The target is a bacterial winged helix DNA-binding domain-containing protein.

Target sequence: MEIDKIIHEPARLRIMMILAGLEQADFKFLVTTLSLTRGNLSRHMEKLESAGYLKVKKSFKGKVPNTSYQLTQEGSKALAQYWENLDAVRRSGEPLINTDS

Starting minibinder: MSKEDRKALKEAKKAMAKLIEIAEKISKPISVKEMVRLAKEAMKYIELLYRLGKLSPAVSQKDILKTVLKLIDAIIEFLDRYEKELKKKKASQ

Here is the predicted structure of the unmutated complex.
């Protein structure tokens, strides 16, 4: 069992947990909420999208471009599995003790 | 404020208090197993809170977000402490 390195990063874990609670969130909301630069947030969203964990919807609010995000079913399953993997690594993975030899 | 708004607000306040309680528990020296259990419980309250916020304008979206972020930060701080403790055990061997 392996910790999902895409999810196991402070900003991306925050993003995924927020999206798990929301039906969707737009880019501006996430920038403000997470106090990230637009470039930093964009890089994290790209990693999550490339992993298949979120889908991107481009639209307009009036004449202003808007990008919004929603967890995919795969993303929701991966987050649930992330919690299971954390617990499983603790049980079996005391391998740091195992490997300190 | 309607009866529905008052009910939603009451439920939201209870759920937010529960998240704060969970965050406080996660901030203590607990096992990873217990942190995972609490995080899963918290996910259910997070979902409930956002639903209640959509249902009723009396439920503050700002308050929900502040509470949810406090919970998430507690989890991230736990994971950071856990990894540091593993490094210290490794170093002391």
């Amino acid at each position: 069992m392996e910790i999902d390195k895409i999810i196991h990063e402070p900003a991306r874990l925050r993003i995924m947990m927020i999206l798990a609670g929301l039906e969707q969130a737009d880019f501006k909301f996430l920038v403000t909420t997470l106090s990230l630069t637009r470039g930093n947030l964009s890089r994290h969203m790209e990693k999550l999208e490339s992993a298949g964990y979120l889908k991107v919807k481009k639209s307009f609010k009036g004449k202003v471009p808007n990008t919004s995000y929603q967890l995919t079913q795969e993303g929701s399953k991966a987050l649930a599995q992330y919690w299971e993997n954390l617990d499983a690594v603790r049980r079996s993975g005391e391998p740091l003790i195992n490997t300190d030899s | 404020m309607s009866k529905e708004d008052r009910k939603a607000l009451k439920e939201a306040k209870k759920a937010m208090a529960k998240l704060i309680e969970i965050a406080e528990k996660i901030s203590k020296p607990i096992s990873v197993k217990e942190m995972v259990r609490l995080a899963k419980e918290a996910m259910k309250y997070i979902e409930l809170l956002y639903r209640l916020g959509k249902l009723s304008p009396a439920v503050s979206q700002k308050d929900i977000l502040k509470t949810v972020l406090k919970l998430i930060d507690a989890i991230i701080e736990f994971l950071d402490r856990y990894e540091k403790e593993l490094k210290k055990k490794k170093a002391s061997q």

All structures and outcomes described here are computational predictions, and none has been tested by experiment.

## Variant 1: K33Y and D73Y

Two charged residues of the starting binder become tyrosine. Lys33, on helix 2, rests against target Asp87, and Asp73, on helix 3, forms a salt bridge with target Arg14. The pair is predicted to be strongly deleterious, so the starting design remains the incumbent, the best design so far. The variant cannot be placed reliably on the target. Losing the salt bridge may contribute, but the effects of the two mutations cannot be separated.

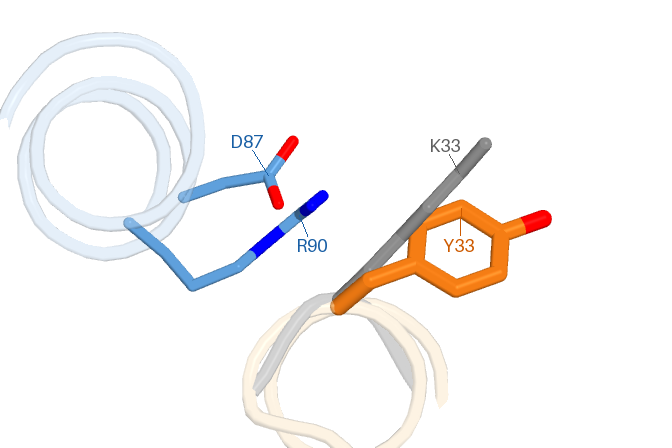
K33Y near target Asp87 and Arg90, with the variant laid onto the earlier design's pose, the old side chain gray, the new one orange and target residues blue. Here and below, any dashes link polar atoms that lie close in one sampled model; the discussion ignores those that don't recur across predictions.

## Variant 2: V32M

Binder Val32, on helix 2, touches target Arg90 and is lengthened to methionine. The mutation is predicted to be neutral and is not kept. Met32 contacts target Leu86 instead, so one nonpolar contact seems to be traded for another of similar worth.

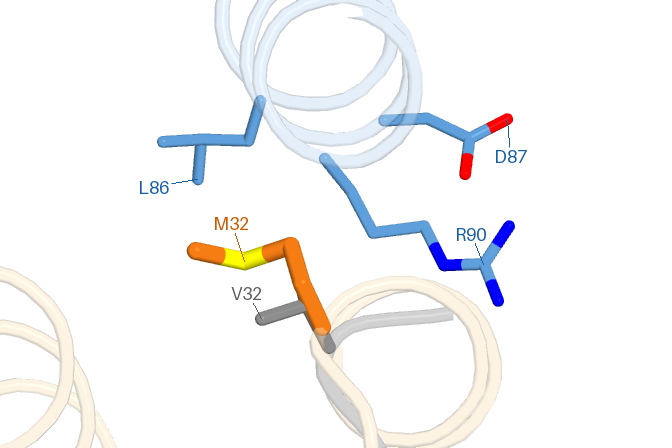
V32M with target Leu86, Asp87 and Arg90.

## Variant 3: D73Q

Here binder Asp73, the salt-bridge partner of target Arg14, changes alone, to glutamine. This is computed to be unfavorable, and the aspartate stays. Gln73 still reaches Arg14 through a hydrogen bond, but a neutral amide is probably a poorer match for the positive guanidinium group than a carboxylate is.

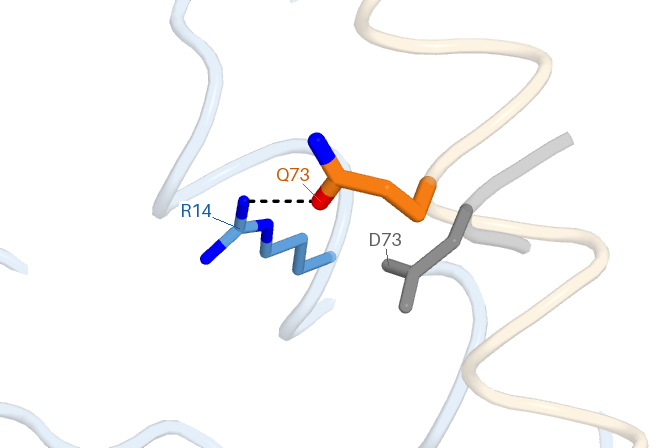
D73Q beside target Arg14.

## Variant 4: Q61K

Gln61, on binder helix 3, has no persistent contact with the target and is replaced by lysine. The mutation is predicted to be beneficial, and this variant becomes the incumbent. Lys61 finds no regular partner in this model either, although binder Leu86 gains a contact with target Pro95. The local contacts do not explain the gain, which might come from longer-range electrostatics or a small shift of the helix.

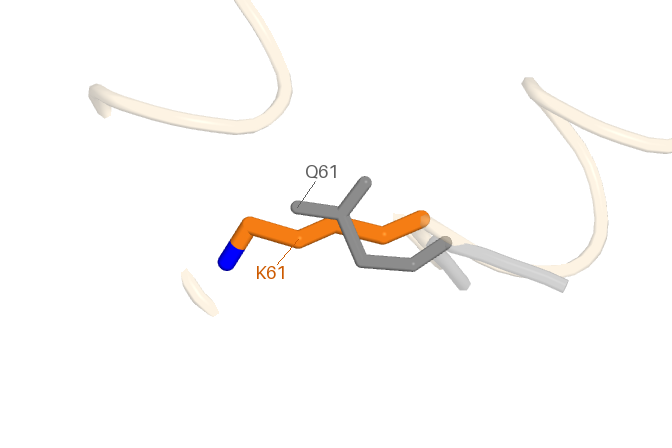
Q61K, with no target residue close enough to be drawn.

## Variant 5: L79R

Binder Leu79, on helix 3, lies against the target's His8 and Leu86. With arginine in its place, the variant is expected to be a much weaker binder than the incumbent. Arg79 stays against target His8 and hydrogen-bonds to it, backbone included, and to target Tyr82. However, the contact with target Leu86 is gone, and binder Ile76 loses target Leu13. The new polar bonds apparently cannot repay the cost of putting a charge in a largely nonpolar site.

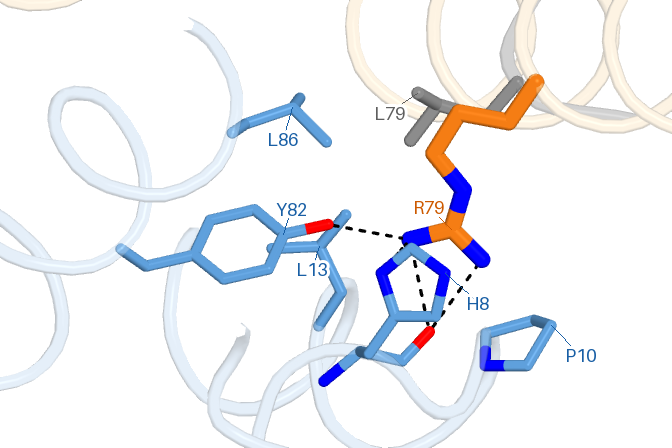
L79R among target His8, Pro10, Leu13, Tyr82 and Leu86.

## Variant 6: I75F

Phenylalanine replaces binder Ile75, a helix 3 residue that touches both Met17 and Trp83 of the target. The change is computed to be strongly unfavorable. Phe75 keeps only Trp83, while binder Lys40 shifts from target Trp83 toward Glu84 and binder Ile76 loses target Leu13. The rigid ring is probably too bulky here and disturbs the seating of both helices.

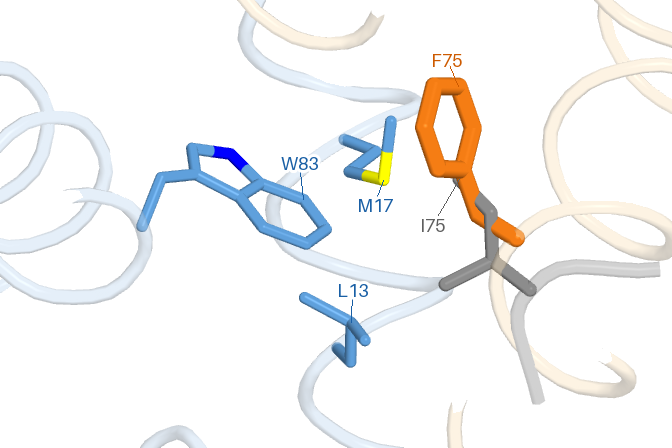
I75F with target Leu13, Met17 and Trp83.

## Variant 7: I75M

The same binder Ile75, against target Met17 and Trp83, now becomes methionine. This too is predicted to be strongly deleterious, and isoleucine stays. Met75 retains both partners, but the surroundings rearrange. Binder Met35 and Ile46 gain contacts with target Trp83 and Gly21, respectively, while binder Lys40, Leu65 and Leu79 lose theirs with target Trp83, Thr33 and His8. Taken with I75F, this suggests that the site needs the compact, branched shape of isoleucine as well as its hydrophobicity.

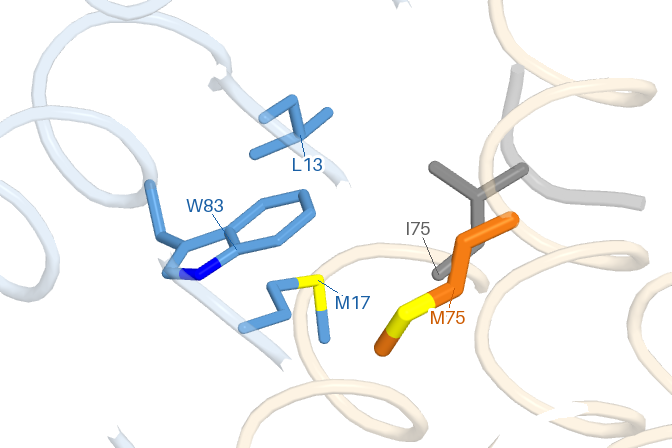
I75M with target Leu13, Met17 and Trp83.

## Variant 8: V32E

Binder Val32, which leans on target Arg90, is changed to glutamate. A much weaker binder is expected, and the incumbent stands. Glu32 still touches Arg90 but forms no salt bridge, and binder Leu69 and Ile76 lose target Thr33 and Leu13, respectively. Since methionine is tolerated, the likely problem is a carboxylate partly withdrawn from water without a compensating ion pair.

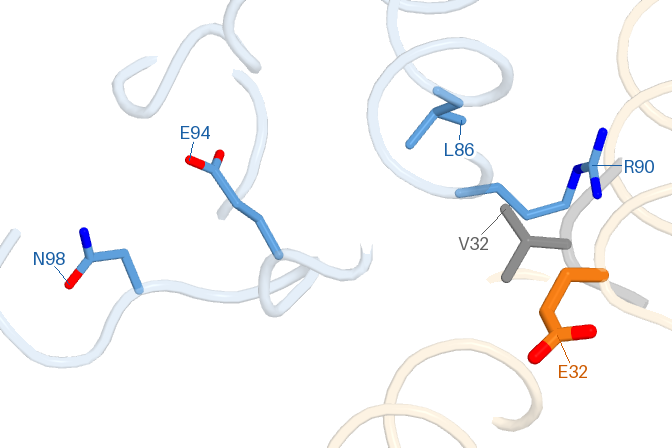
V32E with target Leu86, Arg90, Glu94 and Asn98.

## Variant 9: Y50R

Tyr50, on binder helix 2, lies over target Gly21 and Leu22, where a helix ends. Its mutation to arginine is computed to be favorable, and Y50R joins Q61K in the incumbent. Arg50 keeps Gly21 and reaches the target loop residue Glu23, forming a salt bridge that plausibly accounts for the gain. Other contacts move too: binder Met43 exchanges target Met17 for target Leu79 and Trp83, binder Lys40 settles against target Glu84, and binder Leu86 leaves target Pro95.

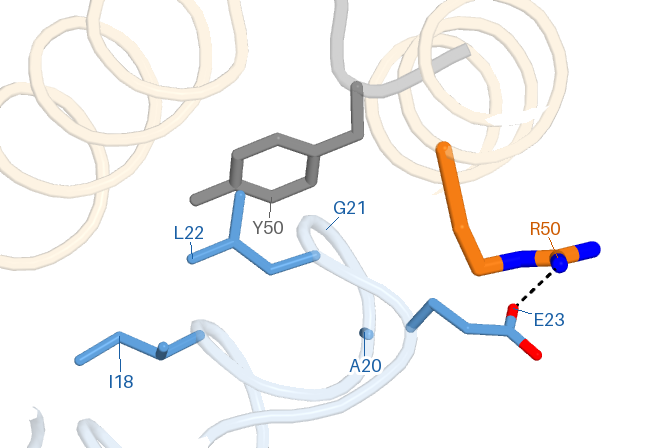
Y50R with target Ile18, Ala20, Gly21, Leu22 and Glu23.

## Variant 10: S31W and I76L

Ser31, in a binder loop touching target Pro95, becomes tryptophan, and binder Ile76, on helix 3 against target Pro10 and Arg14, becomes leucine. Together they are predicted to be strongly deleterious, and neither is kept. No dependable binding geometry emerges. The large indole could crowd the loop, or leucine's different branching could spoil the fit of helix 3, but neither mutation is tested alone.

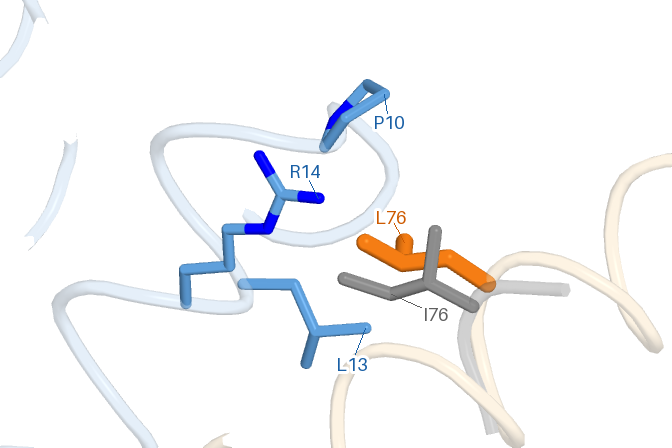
I76L with target Pro10, Leu13 and Arg14.

## Variant 11: P29R

Binder Pro29 sits in the loop before helix 2 and contacts target Ile97. Arginine here is computed to be highly unfavorable. The binder's position on the target becomes uncertain, leaving no contacts to interpret. A long, charged side chain may simply be hard to accommodate beside the target's C-terminal stretch.

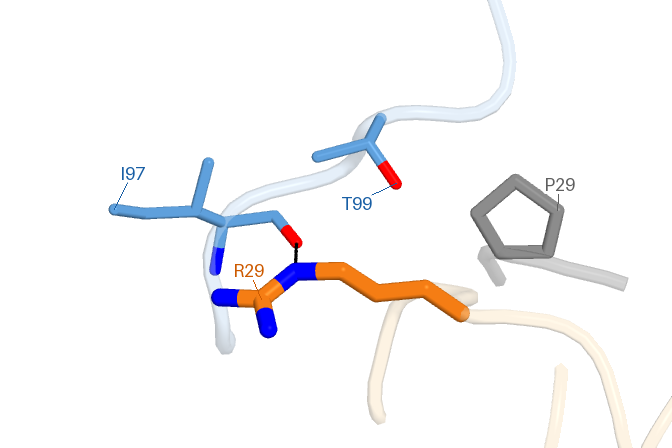
P29R near target Ile97 and Thr99.

## Variant 12: L79N

Asparagine takes the place of binder Leu79, which contacts target His8 and Leu86. The variant is expected to be a far weaker binder, so leucine is retained. Asn79 touches His8 alone, while binder Lys40 loses its packing against target Glu84 and binder Ile75 loses target Met17. A long polar residue and a short one both give up target Leu86, which points to a need for nonpolar surface here.

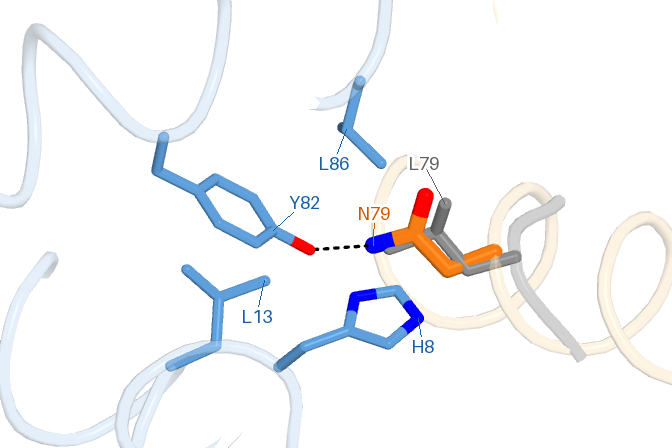
L79N with target His8, Leu13, Tyr82 and Leu86.

## Variant 13: I46V

In the incumbent, Ile46 on helix 2 meets target Ala20. Shortening it to valine is predicted to be neutral, and the mutation is not carried forward. Val46 still reaches Ala20, and binder Leu71 picks up target Met17. Isoleucine's extra carbon appears dispensable at this position.

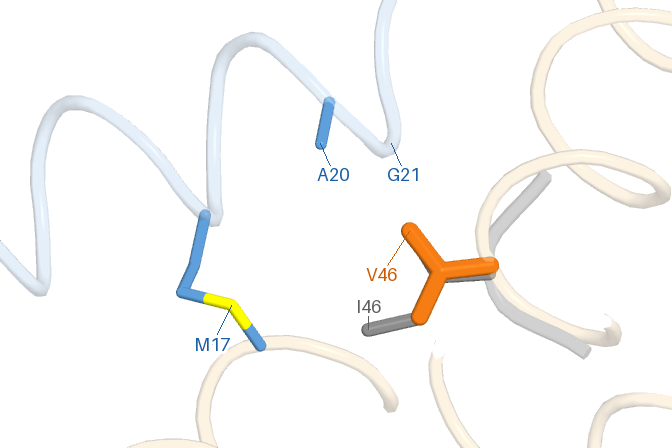
I46V with target Met17, Ala20 and Gly21.

## Variant 14: R81K

Arg81, on binder helix 3, only grazes target Leu96 and is exchanged for lysine. The computed effect is neutral, leaving the incumbent unchanged. Lys81 makes no lasting contact with the target, but there is presumably little to lose, and the positive charge is preserved.

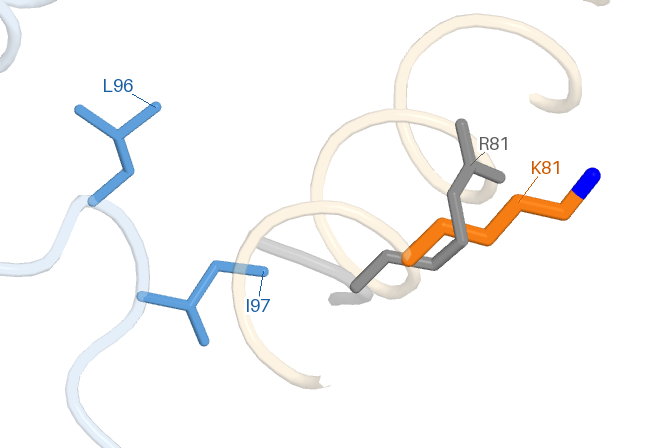
R81K near target Leu96 and Ile97.

## Variant 15: I72R

Binder Ile72, on helix 3, nestles against target Arg14 and Met17. Replacing it with arginine is predicted to be strongly deleterious. The complex no longer has a well-defined arrangement, so the reason can only be inferred: a long, positive side chain would replace nonpolar packing right beside the target's own positive Arg14.

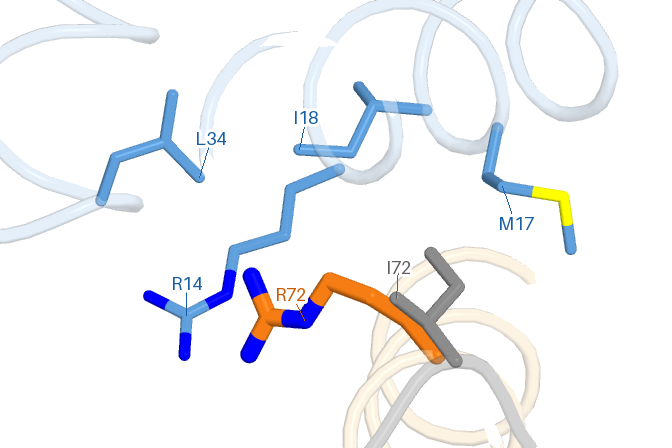
I72R with target Arg14, Met17, Ile18 and Leu34.

## Variant 16: E83D

Glu83, on binder helix 3, hydrogen-bonds to target His8 and is shortened to aspartate. The variant is expected to bind about as well as the incumbent and is not adopted. Asp83 loses the hydrogen bond and merely brushes target Ile97. That bond probably contributes little, as is common where water can compete for polar groups.

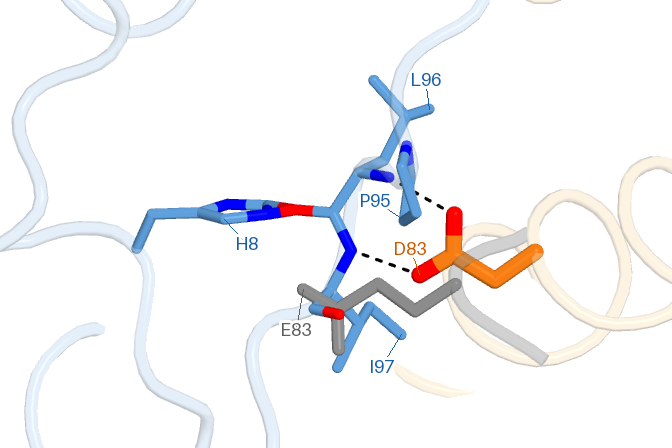
E83D with target His8, Pro95, Leu96 and Ile97.

## Variant 17: R81E

This mutation reverses the charge of binder Arg81, which has only a glancing contact with target Leu96. It is computed to be unfavorable, and arginine stays. Glu81 lightly touches target Ile97, and binder Lys40 no longer rests against target Glu84. Such marginal contacts at position 81 explain little, but the neutral result with lysine suggests that charge matters, either toward the target or within the binder.

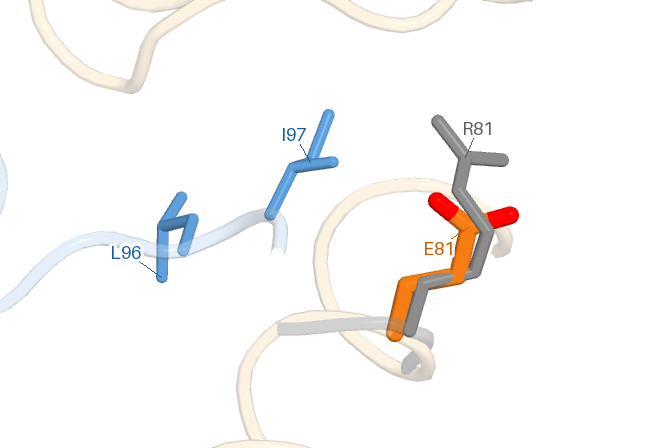
R81E near target Leu96 and Ile97.

## Variant 18: I72F and Y82Q

Two residues on binder helix 3 change. Ile72, against target Arg14 and Met17, becomes phenylalanine, and Tyr82, against target Leu96, becomes glutamine. The result is expected to be a much weaker binder and is set aside. Its docking is too uncertain to read. Crowding at position 72 and loss of the aromatic contact at position 82 are both plausible causes.

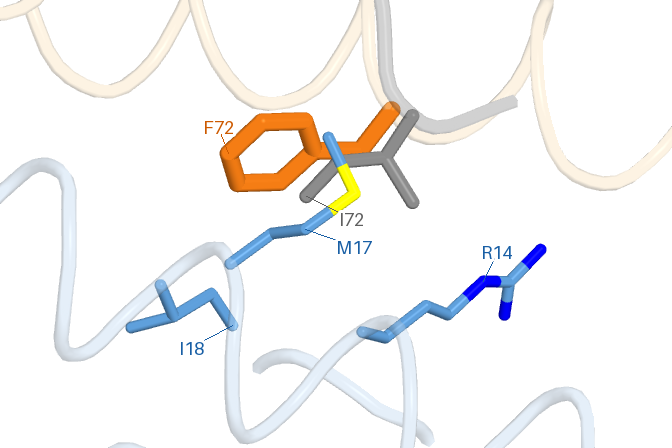
I72F with target Arg14, Met17 and Ile18.

## Variant 19: P29A and I72T

Binder Pro29, the loop residue touching target Ile97, becomes alanine, and binder Ile72, against target Arg14 and Met17, becomes threonine. The combination is predicted to be beneficial, and both mutations enter the incumbent. Ala29 has no sustained target contact, whereas Thr72 keeps both partners and adds target Leu13. Binder Lys33, Met43 and Arg50 gain target Arg90, Met17 and Ala20, respectively, while binder Leu69 loses target Thr33 and binder Ile75 loses target Met17. Smaller side chains may let the helices settle differently, with threonine preserving isoleucine's beta-branching, but neither mutation can be credited alone.

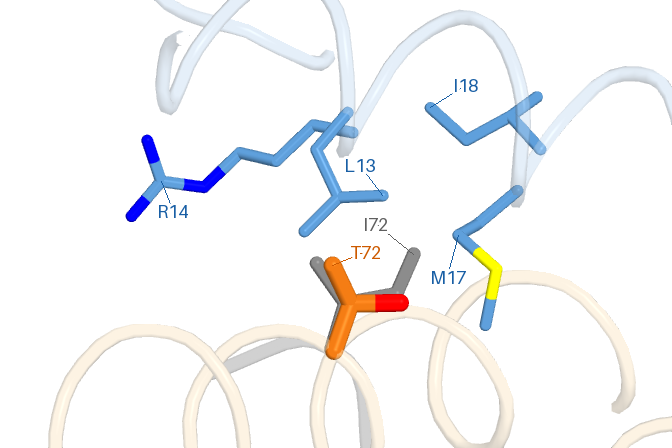
I72T with target Leu13, Arg14, Met17 and Ile18.

## The resulting design

The best design of the series is variant 19, which carries P29A, Y50R, Q61K and I72T. It is expected to be a much stronger binder than the starting design, and its interface is modelled with confidence.

Final sequence: MSKEDRKALKEAKKAMAKLIEIAEKISKAISVKEMVRLAKEAMKYIELLRRLGKLSPAVSKKDILKTVLKLTDAIIEFLDRYEKELKKKKASQ

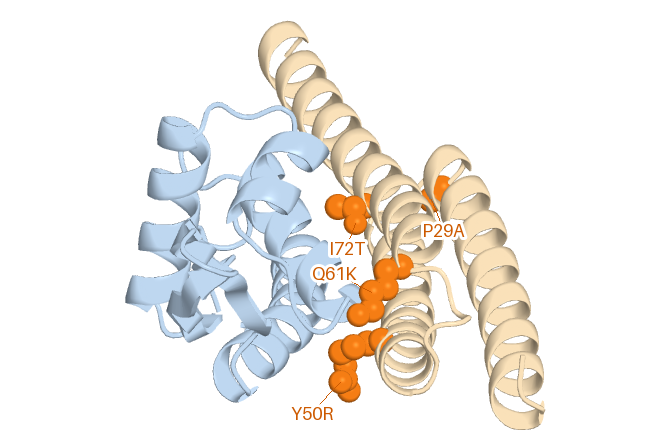
The whole final complex, with the target pale blue, the binder pale orange and the side chains that differ from the start shown as orange spheres.

## What this target wants from a binder

The predictions favor a mostly nonpolar face formed by binder helices 2 and 3. Binder Val36, Ala39, Met43 and Ile75 gather around target Trp83, while binder Leu65, Val68, Leu69, Thr72 and Ile76 cover the target helix bearing Pro10, Arg14, Met17 and Ile18. Most of these positions are never varied. The clearest preferences are for isoleucine at binder position 75 and leucine at 79, the latter against target Leu86. Position 72 suits a compact, branched residue, with threonine favored in combination with Ala29. Position 32 accepts valine or methionine, and position 46 isoleucine or valine.

Around that face, the predictions favor complementary charges, especially binder Asp73 opposite target Arg14 and binder Arg50 opposite target Glu23. Binder Lys40 and Lys54 also form modelled salt bridges, with target Glu84 and Glu23, although their worth is untested. Lysine is preferred to glutamine at binder position 61, which touches target Leu22 in the final model. Position 81 does better positive than negative, while position 83 takes either acidic residue.

The predictions argue against phenylalanine or methionine at binder position 75, polar side chains at 79, glutamate at 32, arginine at 29 or 72, and removal of the negative charge at 73. Across the series, they favor keeping the close fit of the nonpolar core and placing charged partners around its edge.